# Editing a nanobody against a Tsi6 domain-containing protein

The target is a Tsi6 domain-containing protein from Gammaproteobacteria.

Target sequence: MDYRMLAECSDTAIKKIFQQINDEGSSEVLESIKQQMIFIRDNALEGKNPALALEAGRQFTYGILASREFASPKELELKEYIDKVSRVLDDD

Starting nanobody, numbered sequentially along the chain: EVQLVESGGGLVQAGESLRLSCAASGSISSFLQVGWYRQPPGKQREGVAAITFLDLTKYAESVKGRFAISKANAKNTVYLQMNSLRPEDTAVYYCKVLDRRREYWGQGTQVTVSS

Backbone model:
């Protein structure tokens, strides 16, 4: 896992989520995704695999949330940044 | 291999300031984070401050508002500005870097704060 790249792309996703909130308002979905991106970034900055840092039985939900809830052109653009985080997170 | 050399420690009176430096043999912009730890006499080593390559900082509660971490990438050097020093800040201060998953430590520099 490339922890530097993971930290960079998750930090970028966080910034894009702030931009989305400013442009179209906040939601429980955006807040949940933001907190998950912060968790991923902060673990990557510690050199820790975020998937292993979750409590037992827990899984990330941000991908399902984005796929289900995002519809606007700006939200779909944001989804591209979130999808990049998944690609780096899943790359062993 | 990363080599770290701390400097700037010494004996000061309470209320005074010191600036610690940590010179790294590699490019500090490549590390995930760089930080300072300290070991007070007879106690376990504890984290003091850290700065990440994204310029995010964190501080131990006991030093917030008094200590400031910074880096100069062009000099491959990390600084700890320590203001309003107290006798309880007396410790050996260690520079630490995290490079991917590897930790590297300096030799330490003594800071002694007299009342």
């Amino acid at each position: 896992m490339d922890y530097r790249m993971l930290a960079e792309c998750s930090d970028t996703a966080i910034k894009k989520i702030f931009q989305q909130i400013n442009d179209e308002g906040s939601s429980e979905v955006l807040e949940s995704i933001k907190q998950q991106m912060i968790f991923i970034r902060d673990n990557a900055l510690e050199g820790k695999n975020p998937a292993l840092a979750l409590e037992a039985g827990r899984q990330f939900t941000y991908g399902i949330l984005a796929s289900r809830e995002f519809a606007s052109p700006k939200e779909l653009e944001l989804k591209e940044y979130i999808d990049k985080v998944s690609r780096v997170l899943d790359d062993d | 291999e990363v080599q770290l050399v701390e400097s700037g420690g010494g004996l000061v009176q309470a209320g005074e300031s010191l600036r610690l430096s940590c010179a790294a043999s590699g490019s500090i912009s490549s590390f995930l984070q760089v930080g300072w730890y300290r070991q007070p006499p007879g106690k376990q080593r504890e984290g003091v401050a850290a700065i990440t390559f994204l310029d995010l900082t964190k501080y131990a509660e006991s030093v917030k508002g008094r200590f400031a971490i910074s880096k100069a990438n062009a000099k491959n050097t990390v600084y700890l500005q320590m203001n309003s020093l107290r006798p309880e800040d007396t410790a050996v201060y260690y520079c630490k870097v995290l490079d991917r998953r590897r930790e590297y430590w300096g030799q330490g520099t003594q800071v002694t704060v007299s009342s």

All structures and binding effects described here are computed predictions, not laboratory measurements.

## 1. Positions 30, 32, 33 and 100

The first variant combines S to E at position 30, L to Q at position 32 and Q to Y at position 33, all in CDR1, with R to Q at position 100 in CDR3. In the parent, here the starting design, L32 packs against target Y3 and R4, and Q33 hydrogen-bonds to target E46 and the L45 backbone. S30 and R100 only graze target R4 and G47, respectively.

The calculation disfavors the variant. Q32 leaves Y3, lies against R4 and L45, and hydrogen-bonds to the target's A44 backbone. Q100 bonds to target D2 and the Y3 backbone, E30 stays marginal, and Y33 merely brushes L45 and E46. The new polar contacts may not repay the lost anchoring by Q33, although no edit is tested alone.

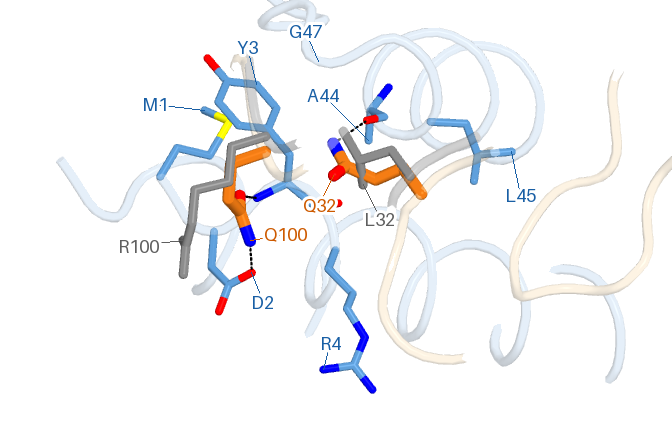
L to Q at position 32 and R to Q at position 100 near target D2, Y3, R4, A44 and L45, with old side chains gray, new ones orange and target residues blue. Only one of the repeated predictions is pictured each time, with dashes for its possible hydrogen bonds; only those that persist from model to model count as bonds in the text.

## 2. Position 98

The edit is L to V at position 98, where the CDR3 leucine rests against target E46. It is predicted to be neutral, and the parent is kept. The shorter valine still reaches E46, which probably explains the tolerance, while binder L54 loses contact with target R41.

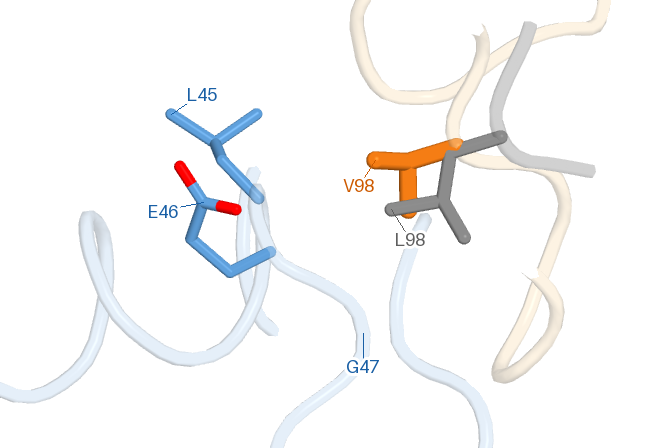
L to V at position 98, with target L45, E46 and G47.

## 3. Position 52

T52 in CDR2 packs against target L45, and the edit is T to M at position 52. By the model, this variant is far less likely to bind. It has no reliable placement on the target, so its contacts cannot be read. Methionine may simply be too long for the space beside L45.

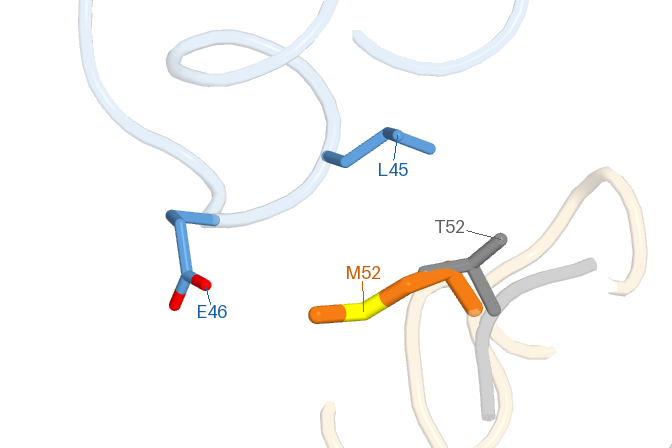
T to M at position 52, with target L45 and E46.

## 4. Position 53

This variant carries F to Y at position 53, a CDR2 site whose ring lies across target R4, A7, E8 and L45. It is expected to be a weaker binder.

Tyrosine stays against R4 and E8 and hydrogen-bonds to E8, but leaves A7 and L45. The backbone hydrogen bond from binder S29 to R4 disappears, as does the packing of binder L56 on target R41, and binder R100 approaches the like-charged R4. Accommodating the hydroxyl may draw the ring off its nonpolar seat.

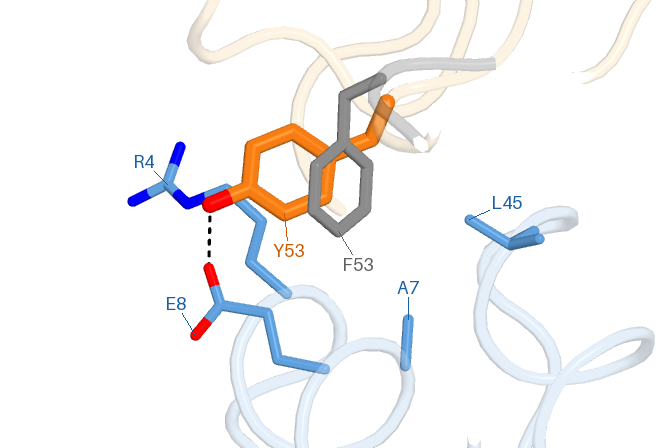
F to Y at position 53, with target R4, A7, E8 and L45.

## 5. Position 98

The edit is L to Y at position 98, replacing the leucine that contacts target E46. It is predicted to be strongly deleterious, and the model finds no dependable binding pose. Since valine is tolerated here, the likely difficulty is the bulk of the aromatic ring.

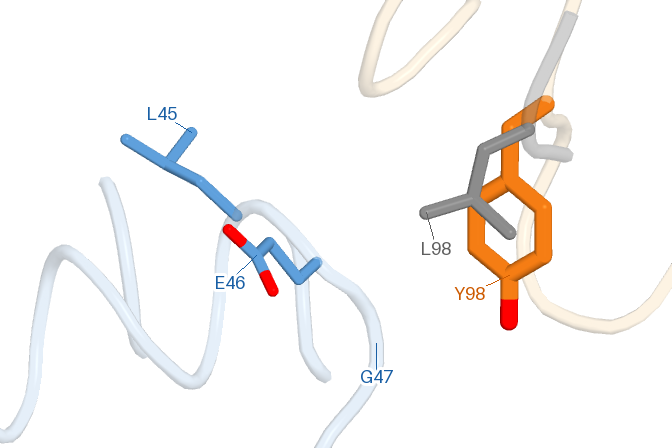
L to Y at position 98, with target L45, E46 and G47.

## 6. Positions 32, 54, 98 and 100

This variant joins L to K at position 32, L to F at position 54, L to S at position 98 and R to H at position 100. In the parent, L32 contacts target Y3 and R4, while L54 in CDR2 sits among target A7, D11, R41 and L45. L98 contacts target E46, and R100 skims target G47.

The calculation strongly disfavors the combination and cannot place it with confidence. Replacing these interface leucines together probably disrupts nonpolar packing, and K32 may be repelled by R4, but the individual effects cannot be separated.

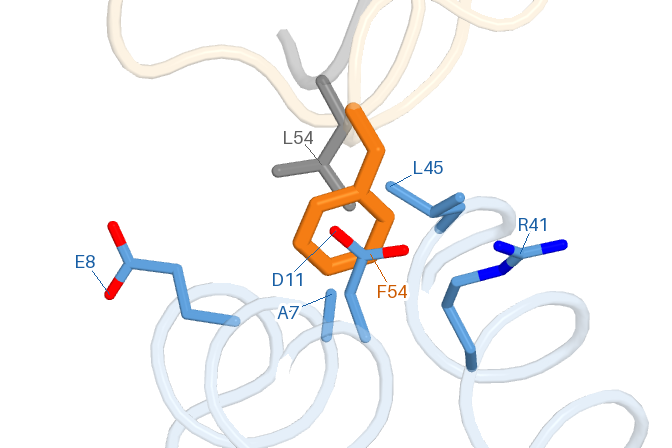
L to F at position 54, with the variant laid onto the parent's pose beside target A7, D11, R41 and L45.

## 7. Position 53

The edit is F to L at position 53, exchanging the ring that spans target R4, A7, E8 and L45 for a branched aliphatic group. The model makes this variant less likely to bind.

L53 reaches only R4. Binder S29 loses its hydrogen bond to R4, binder L54 leaves A7, and binder L56 leaves target R41. Together with the tyrosine result, this suggests that the site needs a side chain that is both broad and nonpolar.

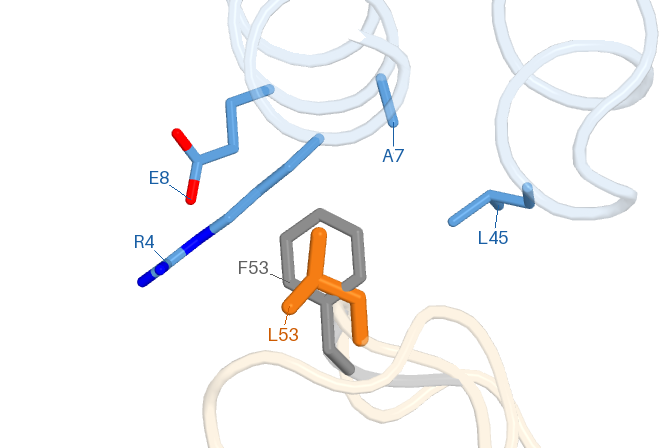
F to L at position 53, with target R4, A7, E8 and L45.

## 8. Positions 30, 33, 100 and 101

The edits are S to D at position 30, Q to T at position 33, R to G at position 100 and R to P at position 101. S30 and R100 lightly touch target R4 and G47, respectively. Q33 hydrogen-bonds to target E46 and the L45 backbone, and R101 packs against target Y3.

The variant is expected to be a stronger binder and becomes the parent, with all four edits carried forward. T33 keeps the bond to the L45 backbone, P101 packs against Y3, and D30 and G100 remain peripheral. Binder L32 gains contact with L45, while E46 loses both its bond to position 33 and its salt bridge with binder K58.

Removing arginines and adding an aspartate may suit the neighborhood of the positive R4, and glycine followed by proline may shape CDR3 favorably. No single edit can be credited.

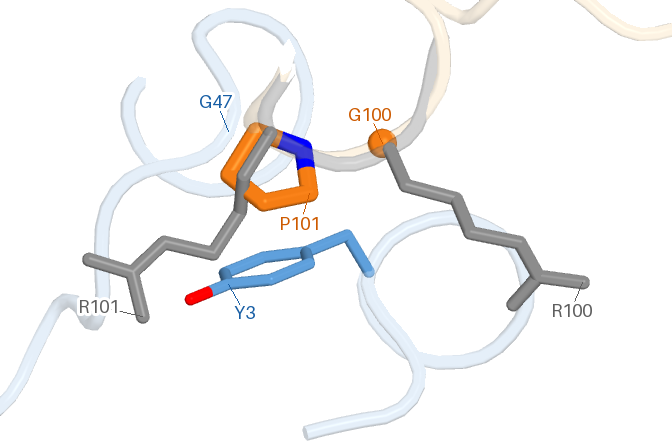
R to P at position 101 and R to G at position 100, with target Y3 and G47.

## 9. Position 54

L54 lies against target A7, D11, R41 and L45, and the edit is L to N at position 54. A strongly deleterious effect is predicted, with no trustworthy pose. Asparagine is close to leucine in size, so its polarity is the likelier problem on a surface formed partly by alanine and leucine.

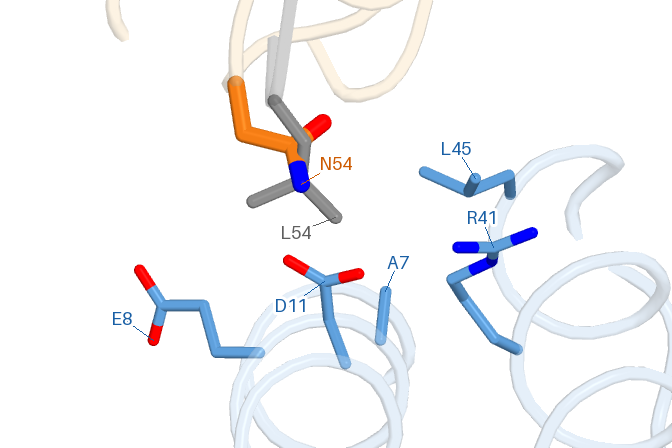
L to N at position 54, with target A7, D11, R41 and L45.

## 10. Position 54

The next edit is L to E at position 54, at the same contact with target A7, D11, R41 and L45. This variant is expected to be a much weaker binder, and its position on the target is unresolved. Glutamate could in principle pair with R41, but it would also lie near the acidic D11. As with asparagine, losing nonpolar packing is a plausible cause.

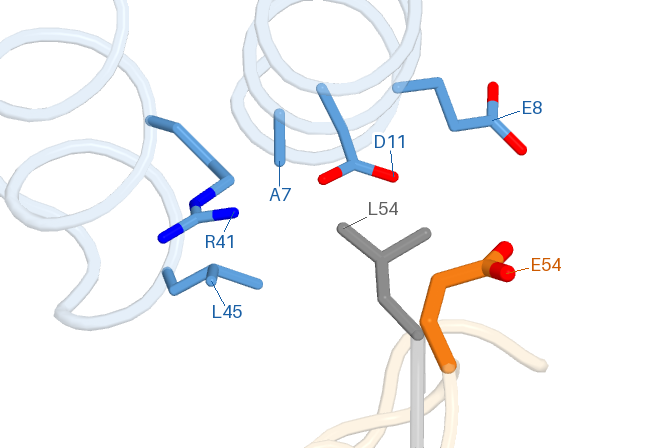
L to E at position 54, with the variant laid onto the parent's pose beside target A7, D11, R41 and L45.

## 11. Position 98

L to V at position 98 is now tested in the parent from variant 8, where L98 still packs against target E46. The calculation favors it, and this variant becomes the parent.

V98 keeps the contact, and binder K96 forms a salt bridge with E46, although binder L54 loses target R41 and L45. The same edit is neutral in variant 2, whose parent engages E46 through Q33 and K58. With those partners released, the smaller valine may let K96 reach the carboxylate.

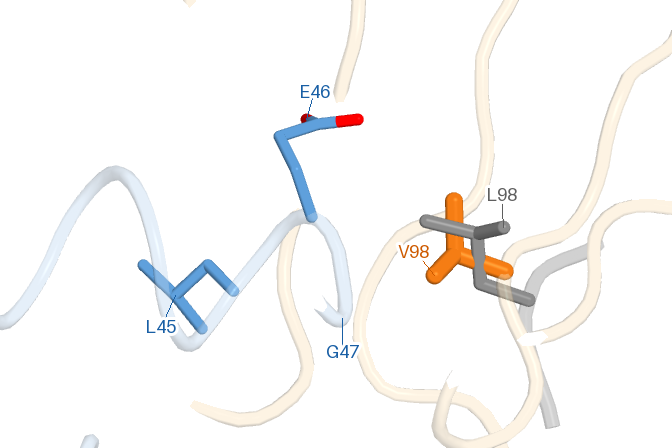
L to V at position 98, with target L45, E46 and G47.

## 12. Position 100

The edit is G to S at position 100, where glycine makes only glancing contact with target Y3 and G47. By the model, the variant is much less likely to bind.

S100 packs against Y3, but binder P101 no longer does, and the salt bridge from binder K96 to target E46 is lost. Binder L54 regains target L45. In this parent, CDR3 may depend on a backbone conformation that glycine adopts more easily than serine.

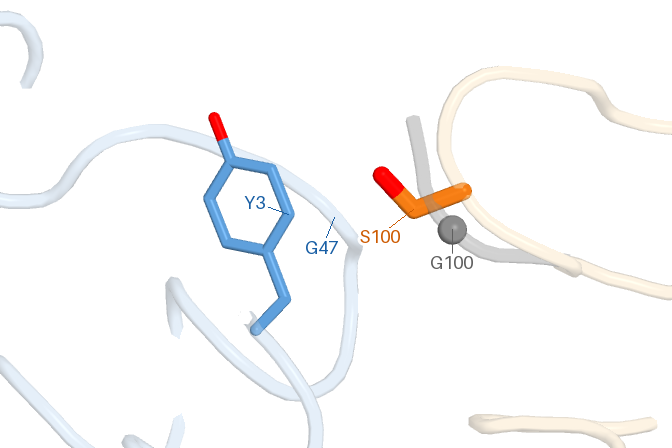
G to S at position 100, with target Y3 and G47.

## 13. Positions 30, 52, 56 and 98

This variant combines D to N at position 30, T to A at position 52, L to I at position 56 and V to W at position 98. D30 grazes target R4, while T52, L56 and V98 pack against target L45, R41 and E46, respectively.

The set is predicted to be highly deleterious and yields no credible complex. Crowding by tryptophan would fit the tyrosine result at position 98, but the other edits may also contribute.

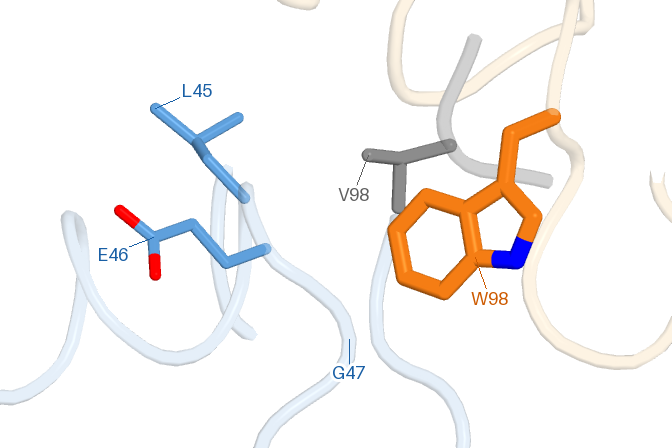
V to W at position 98, with target L45, E46 and G47.

## 14. Position 33

T33 hydrogen-bonds to the backbone of target L45, and the edit is T to F at position 33. The calculation heavily disfavors it and settles on no reliable pose. Phenylalanine has no side-chain group to make that bond and is much bulkier. Y33 in variant 1 also lacks the bond, which suggests that rings fit poorly here.

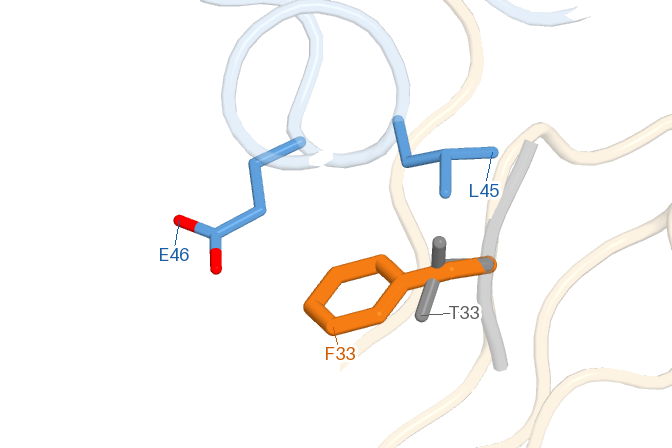
T to F at position 33, with target L45 and E46.

## 15. Position 103

The edit is E to S at position 103, a CDR3 residue with no persistent target contact. Its predicted effect is neutral, and the parent is retained. Serine also stays clear of the target, so the lost charge probably matters little to the interface.

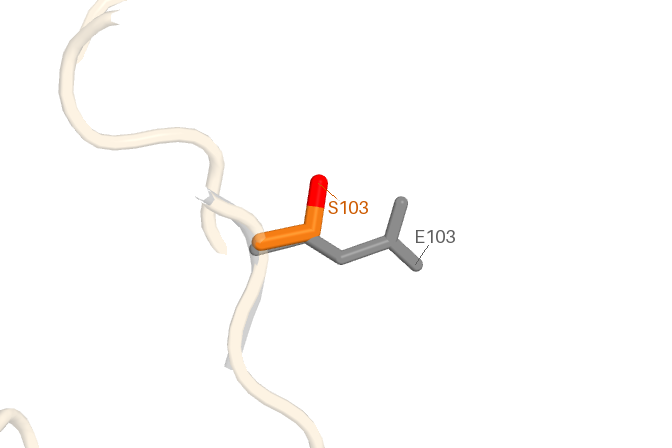
E to S at position 103, with no target residue close enough to be drawn.

## 16. Position 102

R102 in CDR3 likewise makes no lasting contact with the target, and the edit is R to K at position 102. The variant is about as likely to bind as the parent, by the model, and is not carried forward. Lysine preserves the charge and remains off the interface. The backbone hydrogen bond to target R4 shifts from binder S29 to F31, with little apparent consequence.

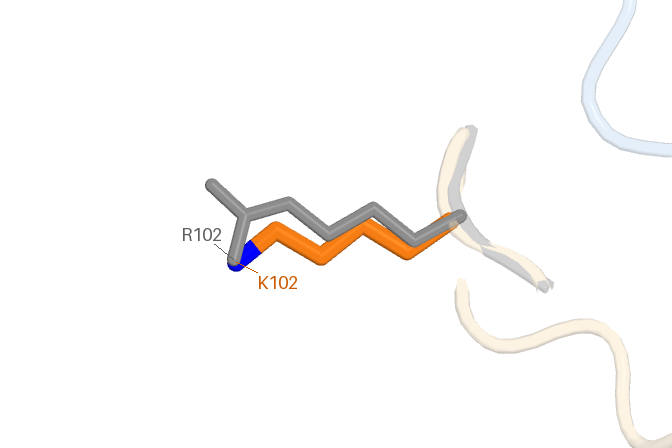
R to K at position 102, with no target residue close enough to be drawn.

## Final design and what the target favors

Variant 11 is the best design overall, differing from the start at D30, T33, V98, G100 and P101. It is expected to be a much stronger binder than the starting nanobody, and its interface is modelled with confidence.

Final sequence: EVQLVESGGGLVQAGESLRLSCAASGSISDFLTVGWYRQPPGKQREGVAAITFLDLTKYAESVKGRFAISKANAKNTVYLQMNSLRPEDTAVYYCKVVDGPREYWGQGTQVTVSS

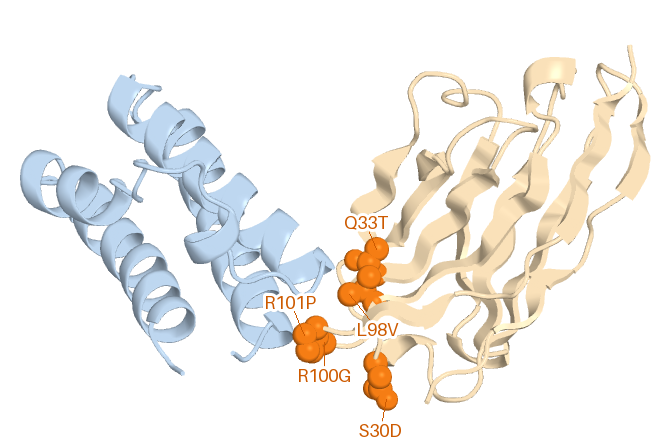
The whole final complex, with the target pale blue, the binder pale orange and the side chains that differ from the start as orange spheres.

The predictions favor nonpolar coverage of the helical surface around target R4, A7 and L45. Binder F53 spans these residues and E8, and neither tyrosine nor leucine matches it. Position 54 favors leucine, which lies against target A7 and D11, over asparagine or glutamate. Compact T52 beside L45 is preferred to methionine. Binder L32 covers target Y3, R4 and L45, and L56 covers R41, although neither position is varied alone.

Polar anchoring comes from the binder's S29 backbone to target R4, T33 to the target's L45 backbone, and K96 to target E46. In CDR3, the calculations favor small, aliphatic V98 beside E46 and glycine at position 100, next to the P101 that rests on target Y3. Positions 102 and 103 tolerate the edits tried. The predictions argue against aromatic bulk at positions 33 and 98, a long side chain at 52, and trading nonpolar packing at 53 or 54 for polar groups.